# A Greasy Groove with Polar Edges: A Nanobody against ThiS

Some protein surfaces ask two things of a binder at once. This one offered a shallow run of leucine, proline and alanine side chains, which reward broad, water-shedding contact. Around it stood groups that reward something more exact: an acidic residue, a glutamine and two histidines. A binder that was only greasy would leave the polar groups unanswered, and one that was only polar would waste the hydrophobic surface. The problem was to place each kind of side chain where its own kind of partner waited.

The target was ThiS from Burkholderiales, a small sulfur-carrier protein of thiamine biosynthesis. The binder was a nanobody, a single antibody domain that reaches its target mainly through three loops, CDR1, CDR2 and CDR3. Structures and outcomes alike were computed by a structural model, not measured; they are plausible but untested. Residues are numbered sequentially along each chain, not by an antibody scheme.

Target sequence: MSTHIQIFLDDQALSLPAPLSLADLLQAHQRAPESVATALNGMFVAREARAQTQLAHGDAVLLFKAIVGG

Starting design: QVQLQESGGGLVQAGGSLRLSCAASGNTSNIVWMGWYRQAPGKERELVAGIWGGGTIGYADSVKGRFTISRDNAKNTVYLQMNSLKPEDTAVYYCAVTALLPELGGLFYDYWGQGTQVTVSS

The two are predicted to dock like this:
């Protein structure tokens, strides 16, 4: 029924069309994939898994500063 | 400040096909999602199909296998190819886009077209 899902990106509630992946969210919010580490509902999501990680209504995404090797 | 222009609606017999187009103009650089909704008389507006800038595509279950969404990023245009049309597909079809508006604290905002009527006769 709802045309949008609500998700949380850090402390920000966002209302976005579904379906979307974690990779879509980061791209839409203009985040370089290598600049952040991500957790979805408290569980780490590796960069290469983001495109296969679908977001659902109520999901909480946390971003962390990525440690750059070098 | 995005303007949307739909085209391609009309009257068609069941089993027929139509192709909807929606061209976006104005400040289009922040568009992150484009899609189609529809609203039949007496019903709530429903999402039909959408496509993210990163390539994720979604379809309503009722149209999977019959409708195909695509976009031409150079023209900022989204298309909906509707095949095997049924009378229950009769609705006003709305083009919609979602944009990121950095001046509003990174909020996403939806822009809507005026709608185009699709009527499928039995």
């Amino acid at each position: 029924m709802s045309t949008h899902i609500q998700i949380f990106l850090d402390d920000q509630a966002l209302s976005l069309p579904a379906p979307l992946s974690l990779a879509d969210l980061l791209q839409a919010h203009q985040r370089a994939p290598e600049s952040v580490a991500t957790a979805l509902n408290g569980m780490f999501v590796a960069r290469e898994a983001r495109a296969q990680t679908q977001l659902a209504h109520g999901d909480a995404v946390l971003l962390f500063k990525a440690i750059v090797g070098g | 400040q995005v303007q949307l222009q739909e085209s391609g609606g009309g009257l068609v017999q069941a089993g027929g096909s139509l192709r909807l187009s929606c061209a976006a103009s104005g400040n289009t650089s922040n568009i992150v999602w484009m899609g189609w909704y529809r609203q039949a008389p007496g019903k709530e507006r429903e999402l039909v199909a959408g496509i993210w800038g990163g390539g994720t595509i979604g379809y309503a279950d009722s149209v999977k296998g019959r409708f195909t969404i695509s976009r031409d990023n150079a023209k900022n245009t989204v298309y909906l190819q509707m095949n095997s049309l049924k009378p229950e597909d009769t609705a006003v079809y709305y083009c919609a886009v979602t944009a990121l508006l950095p001046e509003l604290g990174g909020l996403f905002y939806d822009y809507w077209g005026q709608g185009t009527q699709v009527t499928v006769s039995s």

In the starting model, the binder's W52 (CDR2) covered the target's L16, P17, L20, D24 and A28, and its side chain hydrogen-bonded to the backbone of P19. T56, also in CDR2, hydrogen-bonded to D24 and touched P19. From CDR1, V32 met A28 and W33 met P17. In CDR3, F108 lay against L14, L16, A28 and H29, L100 against H29 and Q30, and D110 hydrogen-bonded to H4. Framework residue L47 touched T3.

## CDR3 along the strand and H29

The first mutant paired G58D, in CDR2 near the target's P19, with F108L in CDR3. It was predicted to bind worse, and the starting design remained the reference. G58 had only grazed P19, whereas F108 had spread over L14, L16, A28 and H29. With both mutations, the model could no longer place the binder confidently. Leucine is greasy but lacks an aromatic ring, which may have mattered beside H29; the share owed to G58D cannot be separated.

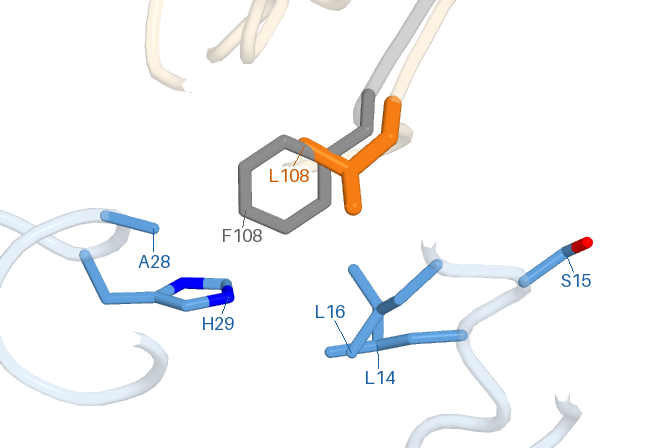
F108L with target residues L14, S15, L16, A28 and H29; the old side chain is gray, the new one orange and the target blue. The close-ups each come from a single predicted structure, whose polar contacts are dashed; some don't hold up in repeat predictions, and the text doesn't count them.

The next mutant carried a single mutation, G106Y, in CDR3 near H29. Predicted affinity rose, and this mutant became the reference. Glycine, with no side chain, had hardly reached H29; tyrosine lay against it. A plausible reason is simply that an aromatic ring gave the histidine a surface to rest on.

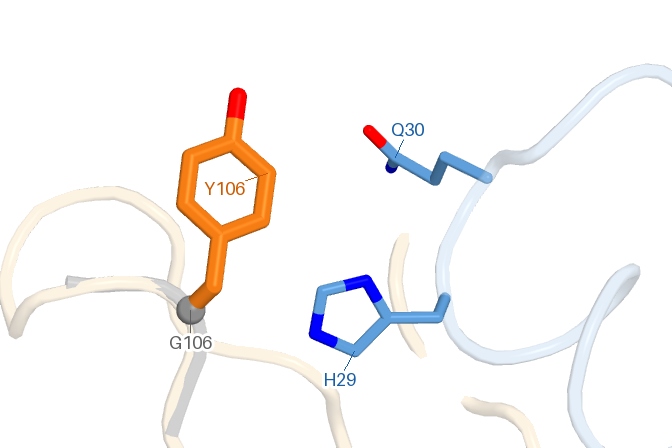
G106Y beside target residues H29 and Q30.

Two CDR3 mutations came next, L100F near H29 and Q30, and F108Y over the strand. Together they were predicted to be harmless, with no clear gain, and the reference was kept. F100 touched the same two residues as L100 had. Y108 held L14 and L16 and swapped its packing against A28 and H29 for a hydrogen bond to H29. Elsewhere, the backbone of G105 lost its hydrogen bond to Q12. The even result may reflect tyrosine keeping the aromatic ring while trading some contacts for others.

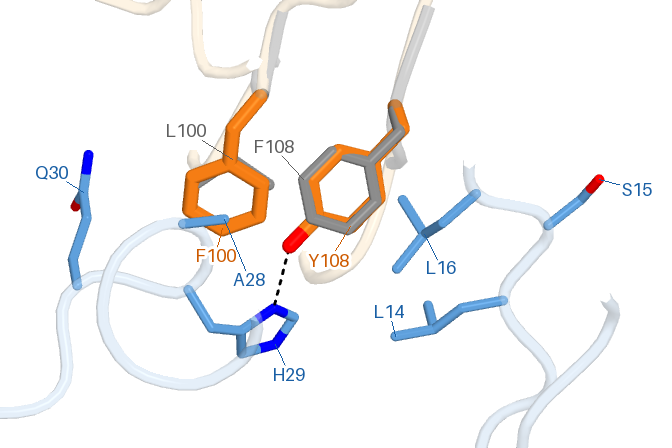
L100F and F108Y with target residues L14, S15, L16, A28, H29 and Q30.

## CDR2 over the helix

G53Y changed a CDR2 glycine near the target's Q27. Computed binding was about level with the reference, which stayed in place. Despite its much larger side chain, tyrosine met Q27 no more firmly than glycine had. The added bulk apparently found no useful surface, but did no predicted harm either.

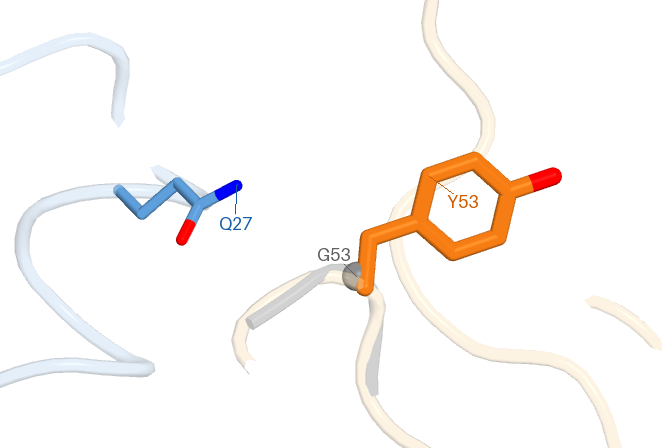
G53Y near target residue Q27.

The following mutant combined W52E in CDR2 with T98H and Y106F in CDR3. It was predicted to be strongly destabilizing, and the reference was retained. W52 had been the broadest contact in the interface, covering L16, P17, L20, D24 and A28 and bonding to the backbone of P19. T98 had only brushed P17, and Y106 had rested on H29. The model gave no dependable placement for the mutant. Glutamate would put a negative charge among hydrophobic residues and close to the acidic D24, a likely source of trouble, though three mutations were made together.

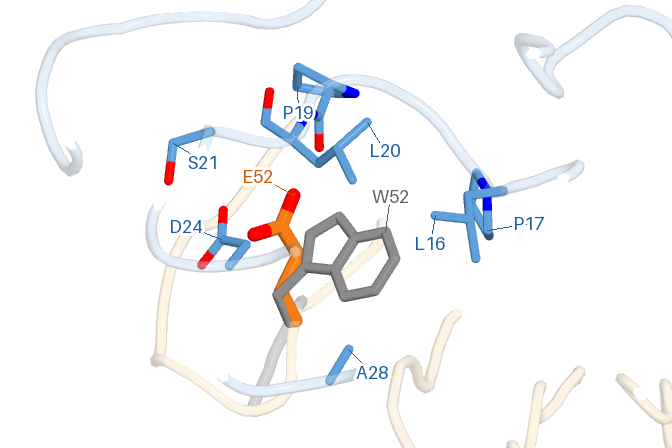
W52E, laid onto the earlier design's pose, with target residues L16, P17, P19, L20, S21, D24 and A28.

## The outer part of CDR3

Here three CDR3 residues changed at once: A99V, E103R and Y106G. The set was predicted to be neutral overall, and the reference did not change. Neither position 99 nor position 103 had a steady partner on the target, before or after. G106 gave up the tyrosine's packing on H29, but its backbone hydrogen-bonded to that same histidine. The new bond may have offset the lost ring, though effects of the other two mutations cannot be excluded.

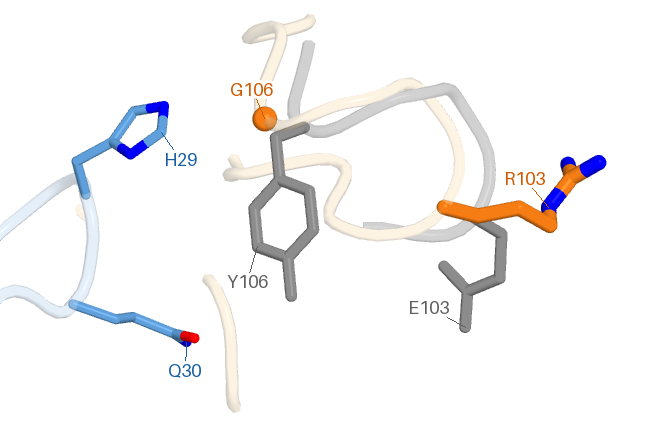
Y106G and E103R with target residues H29 and Q30.

## Tryptophans, T56 and the acidic D24

Another triple mutant carried W33V in CDR1, and W52M and T56G in CDR2. Computed binding went down sharply, so the reference stood. W33 had covered P17, W52 had supplied its wide hydrophobic contact, and T56 had hydrogen-bonded to D24. In the mutant none of these contacts could be modelled with confidence. Both tryptophans had been replaced by smaller, non-aromatic side chains, and glycine had no side chain with which to reach D24. Any of these losses could have contributed, and the combination does not rank them.

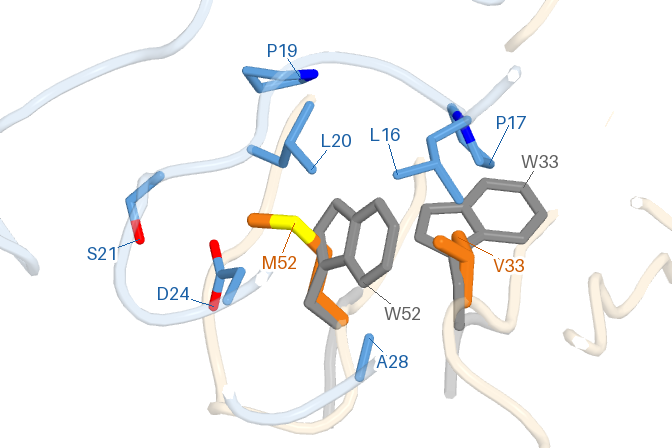
W33V and W52M, laid onto the earlier design's pose, with target residues L16, P17, P19, L20, S21, D24 and A28.

W52Y in CDR2 was then tried together with L100N in CDR3. Predicted affinity was essentially unchanged, and the reference was not replaced. Y52 still met P17, L20 and D24 but lost L16 and A28, and its side chain hydrogen-bonded to the backbone of P17 instead of P19. N100 gave up its predecessor's packing on H29 and Q30 for a hydrogen bond to the backbone of A28. The bond from the backbone of G105 to Q12 disappeared. Tyrosine is smaller than tryptophan but still aromatic and able to hydrogen-bond, which may be why the pair held its ground.

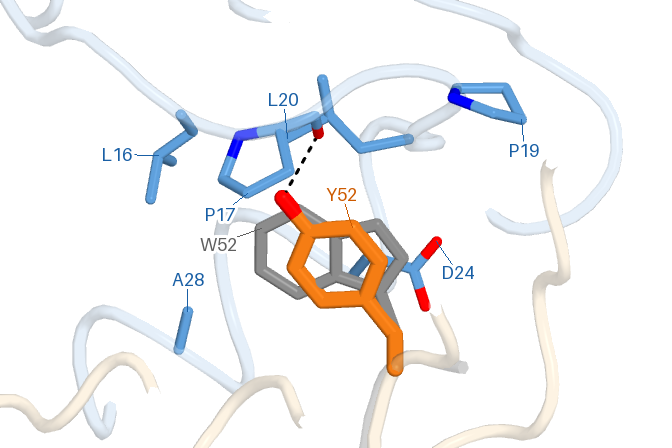
W52Y with target residues L16, P17, P19, L20, D24 and A28.

T56I was made alone, at the CDR2 position facing D24. It was predicted to be severely harmful, and the reference was kept. The threonine's hydrogen bond to D24 had no counterpart in the mutant, for which no trustworthy pose emerged. Isoleucine resembles threonine in shape but has no hydroxyl, so the likeliest reason is that D24 lost its polar partner. With no other mutation present, the predicted loss belongs to this position.

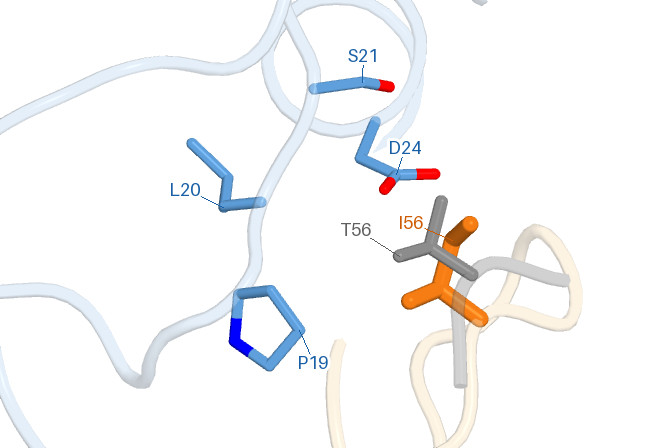
T56I with target residues P19, L20, S21 and D24.

## Around P19, and back to H29

The next mutant carried G58R in CDR2 and F108I in CDR3. It was predicted to bind far worse, and the reference remained. G58 had made only slight contact with P19, while F108 still covered L14, L16, A28 and H29. The binder again lost a confident placement. Isoleucine, like the leucine tried earlier, is hydrophobic but has no ring, which may be the weakness; the large, charged arginine could also have contributed.

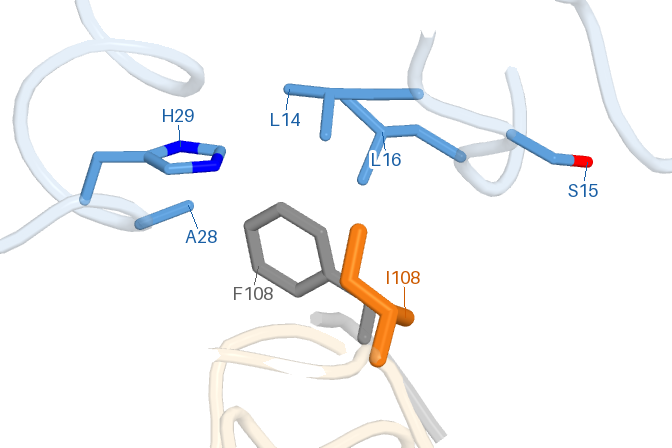
F108I with target residues L14, S15, L16, A28 and H29.

Position 58 changed again in the following mutant, this time as G58N, together with L100F in CDR3. The pair was predicted to stabilize the complex strongly, and it became the new reference. N58 now lay firmly against P19, where glycine had scarcely reached. F100 met H29 and Q30, just as L100 had. In the framework, the side chain of E44 gained a hydrogen bond to the backbone of M1, while W52 lost contact with L16. The extra reach of asparagine may explain part of the gain. L100F had brought no clear benefit when paired with F108Y, but neither mutation was tested here alone.

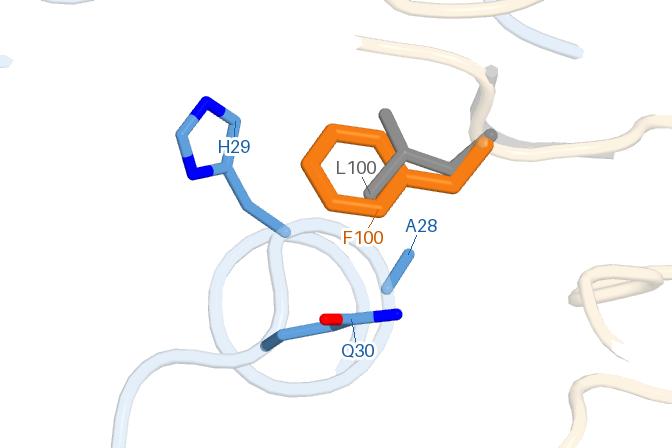
L100F with target residues A28, H29 and Q30.

A99V, E103S and Y106D then altered three CDR3 positions together. Computed binding went up, and the triple mutant was taken forward as the reference. Positions 99 and 103 again had no steady target contact in either version. Y106 had by this stage lost its hold on H29, and D106 now settled against that residue. Aspartate is small and negatively charged, and a histidine can carry positive charge, so the two may suit each other. The bond from E44 to the backbone of M1 was lost, and the gain cannot be assigned to one mutation.

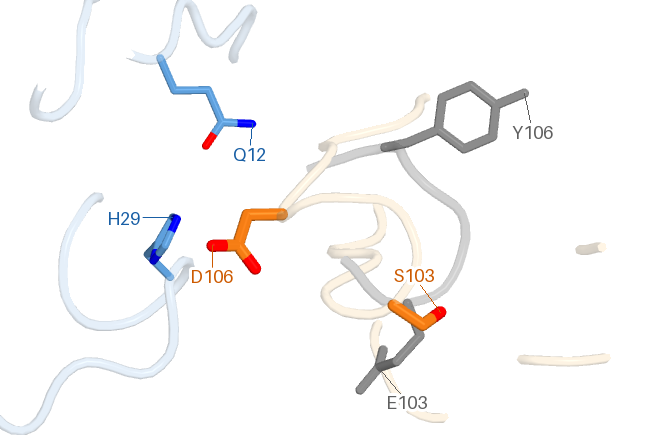
Y106D and E103S with target residues Q12 and H29, the old binder laid onto the new pose.

## CDR3 opposite H4

The next mutant joined V32T in CDR1 to D106G and D110Y in CDR3. It was predicted to destabilize the complex severely, leaving the reference as it was. T32 still touched A28, but G106 lost H29 and only skimmed Q12. D110 had both hydrogen-bonded to H4 and packed against it; Y110 made just passing contact with H4, S15 and P17. The whole pose shifted. Y37 lost T3, T56 lost its packing on D24 and T98 lost P17, while L47 regained T3 and W52 regained L16 and bonded to the backbone of P17. Losing the acidic partner of H4 is a reasonable suspect, but not an isolated one.

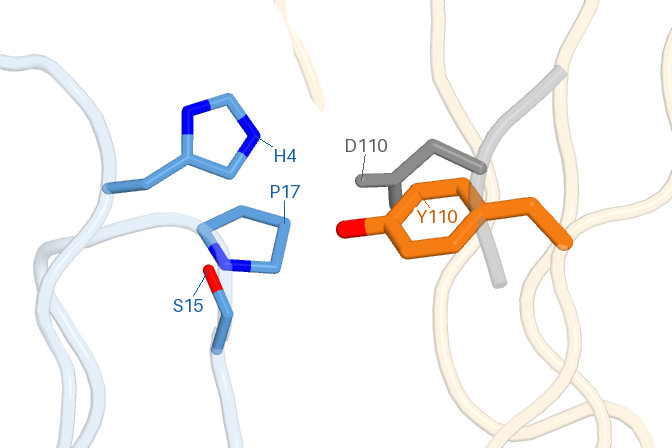
D110Y with target residues H4, S15 and P17.

## CDR1 and the CDR2 glycines

N30S was a lone mutation in CDR1, near the target's Q30. It was predicted to make no real difference, and the reference was kept. Asparagine had touched Q30 only lightly, and serine had no lasting contact. With so little at stake beforehand, a flat result is unsurprising.

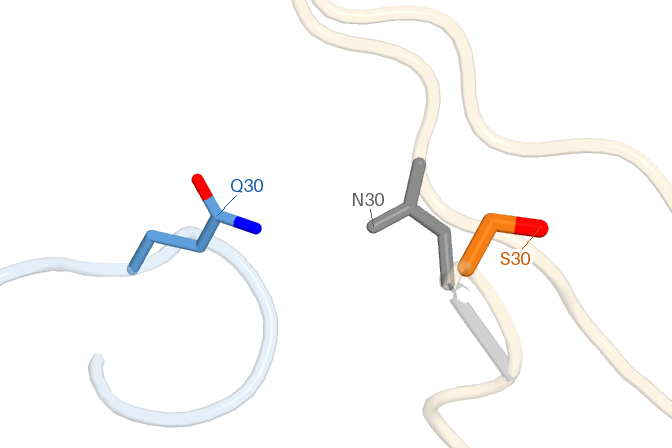
N30S near target residue Q30.

G53E returned to the CDR2 glycine near Q27. Alone, it was predicted to be harmful, and the reference held. The contacts do not account for this, since glutamate grazed Q27 much as glycine had. One possible reason is charge: D24 lies on the same target helix, and a second acidic group nearby could be unwelcome. The uncharged tyrosine tried earlier had been harmless.

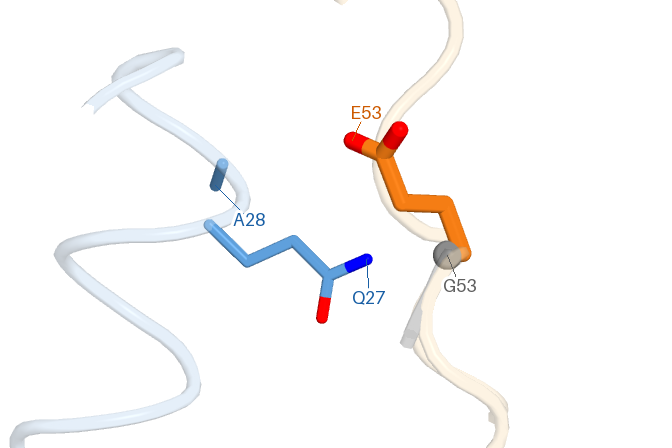
G53E with target residues Q27 and A28.

G54D, at the neighbouring CDR2 glycine, was combined with F108D in CDR3. Predicted affinity fell steeply, and the reference was unchanged. G54 had barely met Q27, whereas F108 had covered L14, L16, A28 and H29. The mutant had no reliable pose. Aspartate at 108 would set a charge against a largely hydrophobic patch, a probable reason for the fall, although G54D may have added to it.

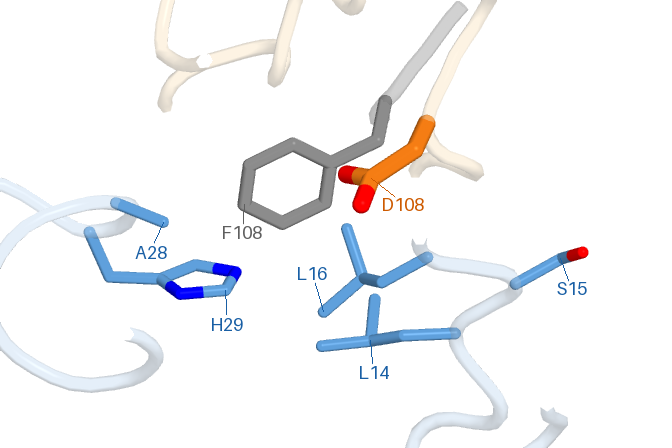
F108D with target residues L14, S15, L16, A28 and H29.

Both positions changed once more, as G54S and F108M. The mutant was predicted to bind worse, and the reference was retained. S54 actually gained contacts: a hydrogen bond to D24, a backbone hydrogen bond to Q27, and packing on Q27. The backbone of D106 also gained a hydrogen bond to Q12. M108 kept L16, A28 and H29 but lost L14. Methionine's lack of an aromatic ring may have outweighed the new polar contacts, though the pairing leaves this open.

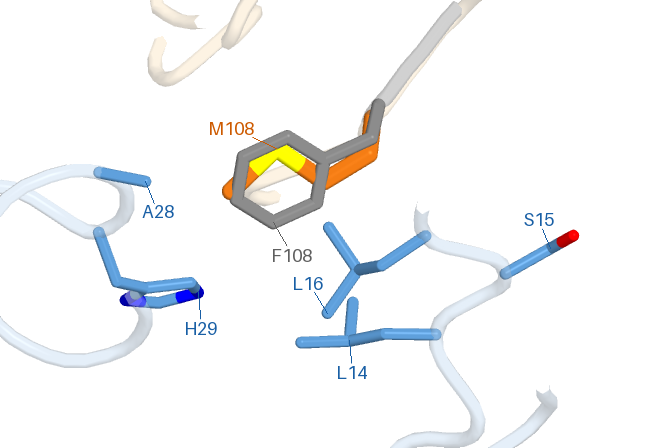
F108M with target residues L14, S15, L16, A28 and H29.

## The assembled interface

The best design was therefore the one carrying G58N, A99V, L100F, E103S and G106D relative to the start. It was predicted to bind far better than the starting design, in a confidently modelled pose.

Final design: QVQLQESGGGLVQAGGSLRLSCAASGNTSNIVWMGWYRQAPGKERELVAGIWGGGTINYADSVKGRFTISRDNAKNTVYLQMNSLKPEDTAVYYCAVTVFLPSLGDLFYDYWGQGTQVTVSS

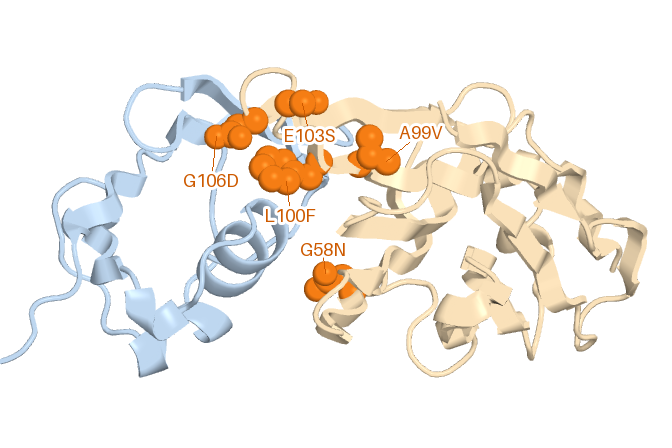
The whole final complex, with the target pale blue, the binder pale orange and the side chains that differ from the start shown as orange spheres.

## What this target wants from a binder

The predictions favored an aromatic side chain at 108, over the target's L14, L16, A28 and H29. Tyrosine was tolerated there, while leucine, isoleucine, methionine and aspartate all appeared in weaker mutants, each alongside a second mutation. Position 52 seemed to need a broad aromatic residue as well: tyrosine was tolerated with L100N, whereas glutamate and methionine occurred in multiple mutants that failed badly in the model. W33 covered P17, but its replacement was never tested alone.

The clearest polar requirement was at 56, where a side chain able to hydrogen-bond to D24 was favored; removing that ability with T56I alone was predicted to be severely damaging. At 110, an acidic residue facing H4 looked valuable, though the evidence came from a triple mutant.

Around this core, asparagine at 58 fitted well against P19 in the best design, its benefit shared with L100F. Position 100 accepted leucine, phenylalanine or asparagine in different combinations. Position 106 was adaptable: tyrosine improved on glycine when tested alone, and aspartate later joined a favorable triple. Positions 99 and 103 made no steady contact, so their role remains unclear.

The predictions advise against negative charge at 53, where tyrosine was harmless, and against trading the aromatic residue at 108 for one that is merely greasy. They also caution against counting contacts alone: the mutant with G54S gained several polar ones and was still predicted to bind worse.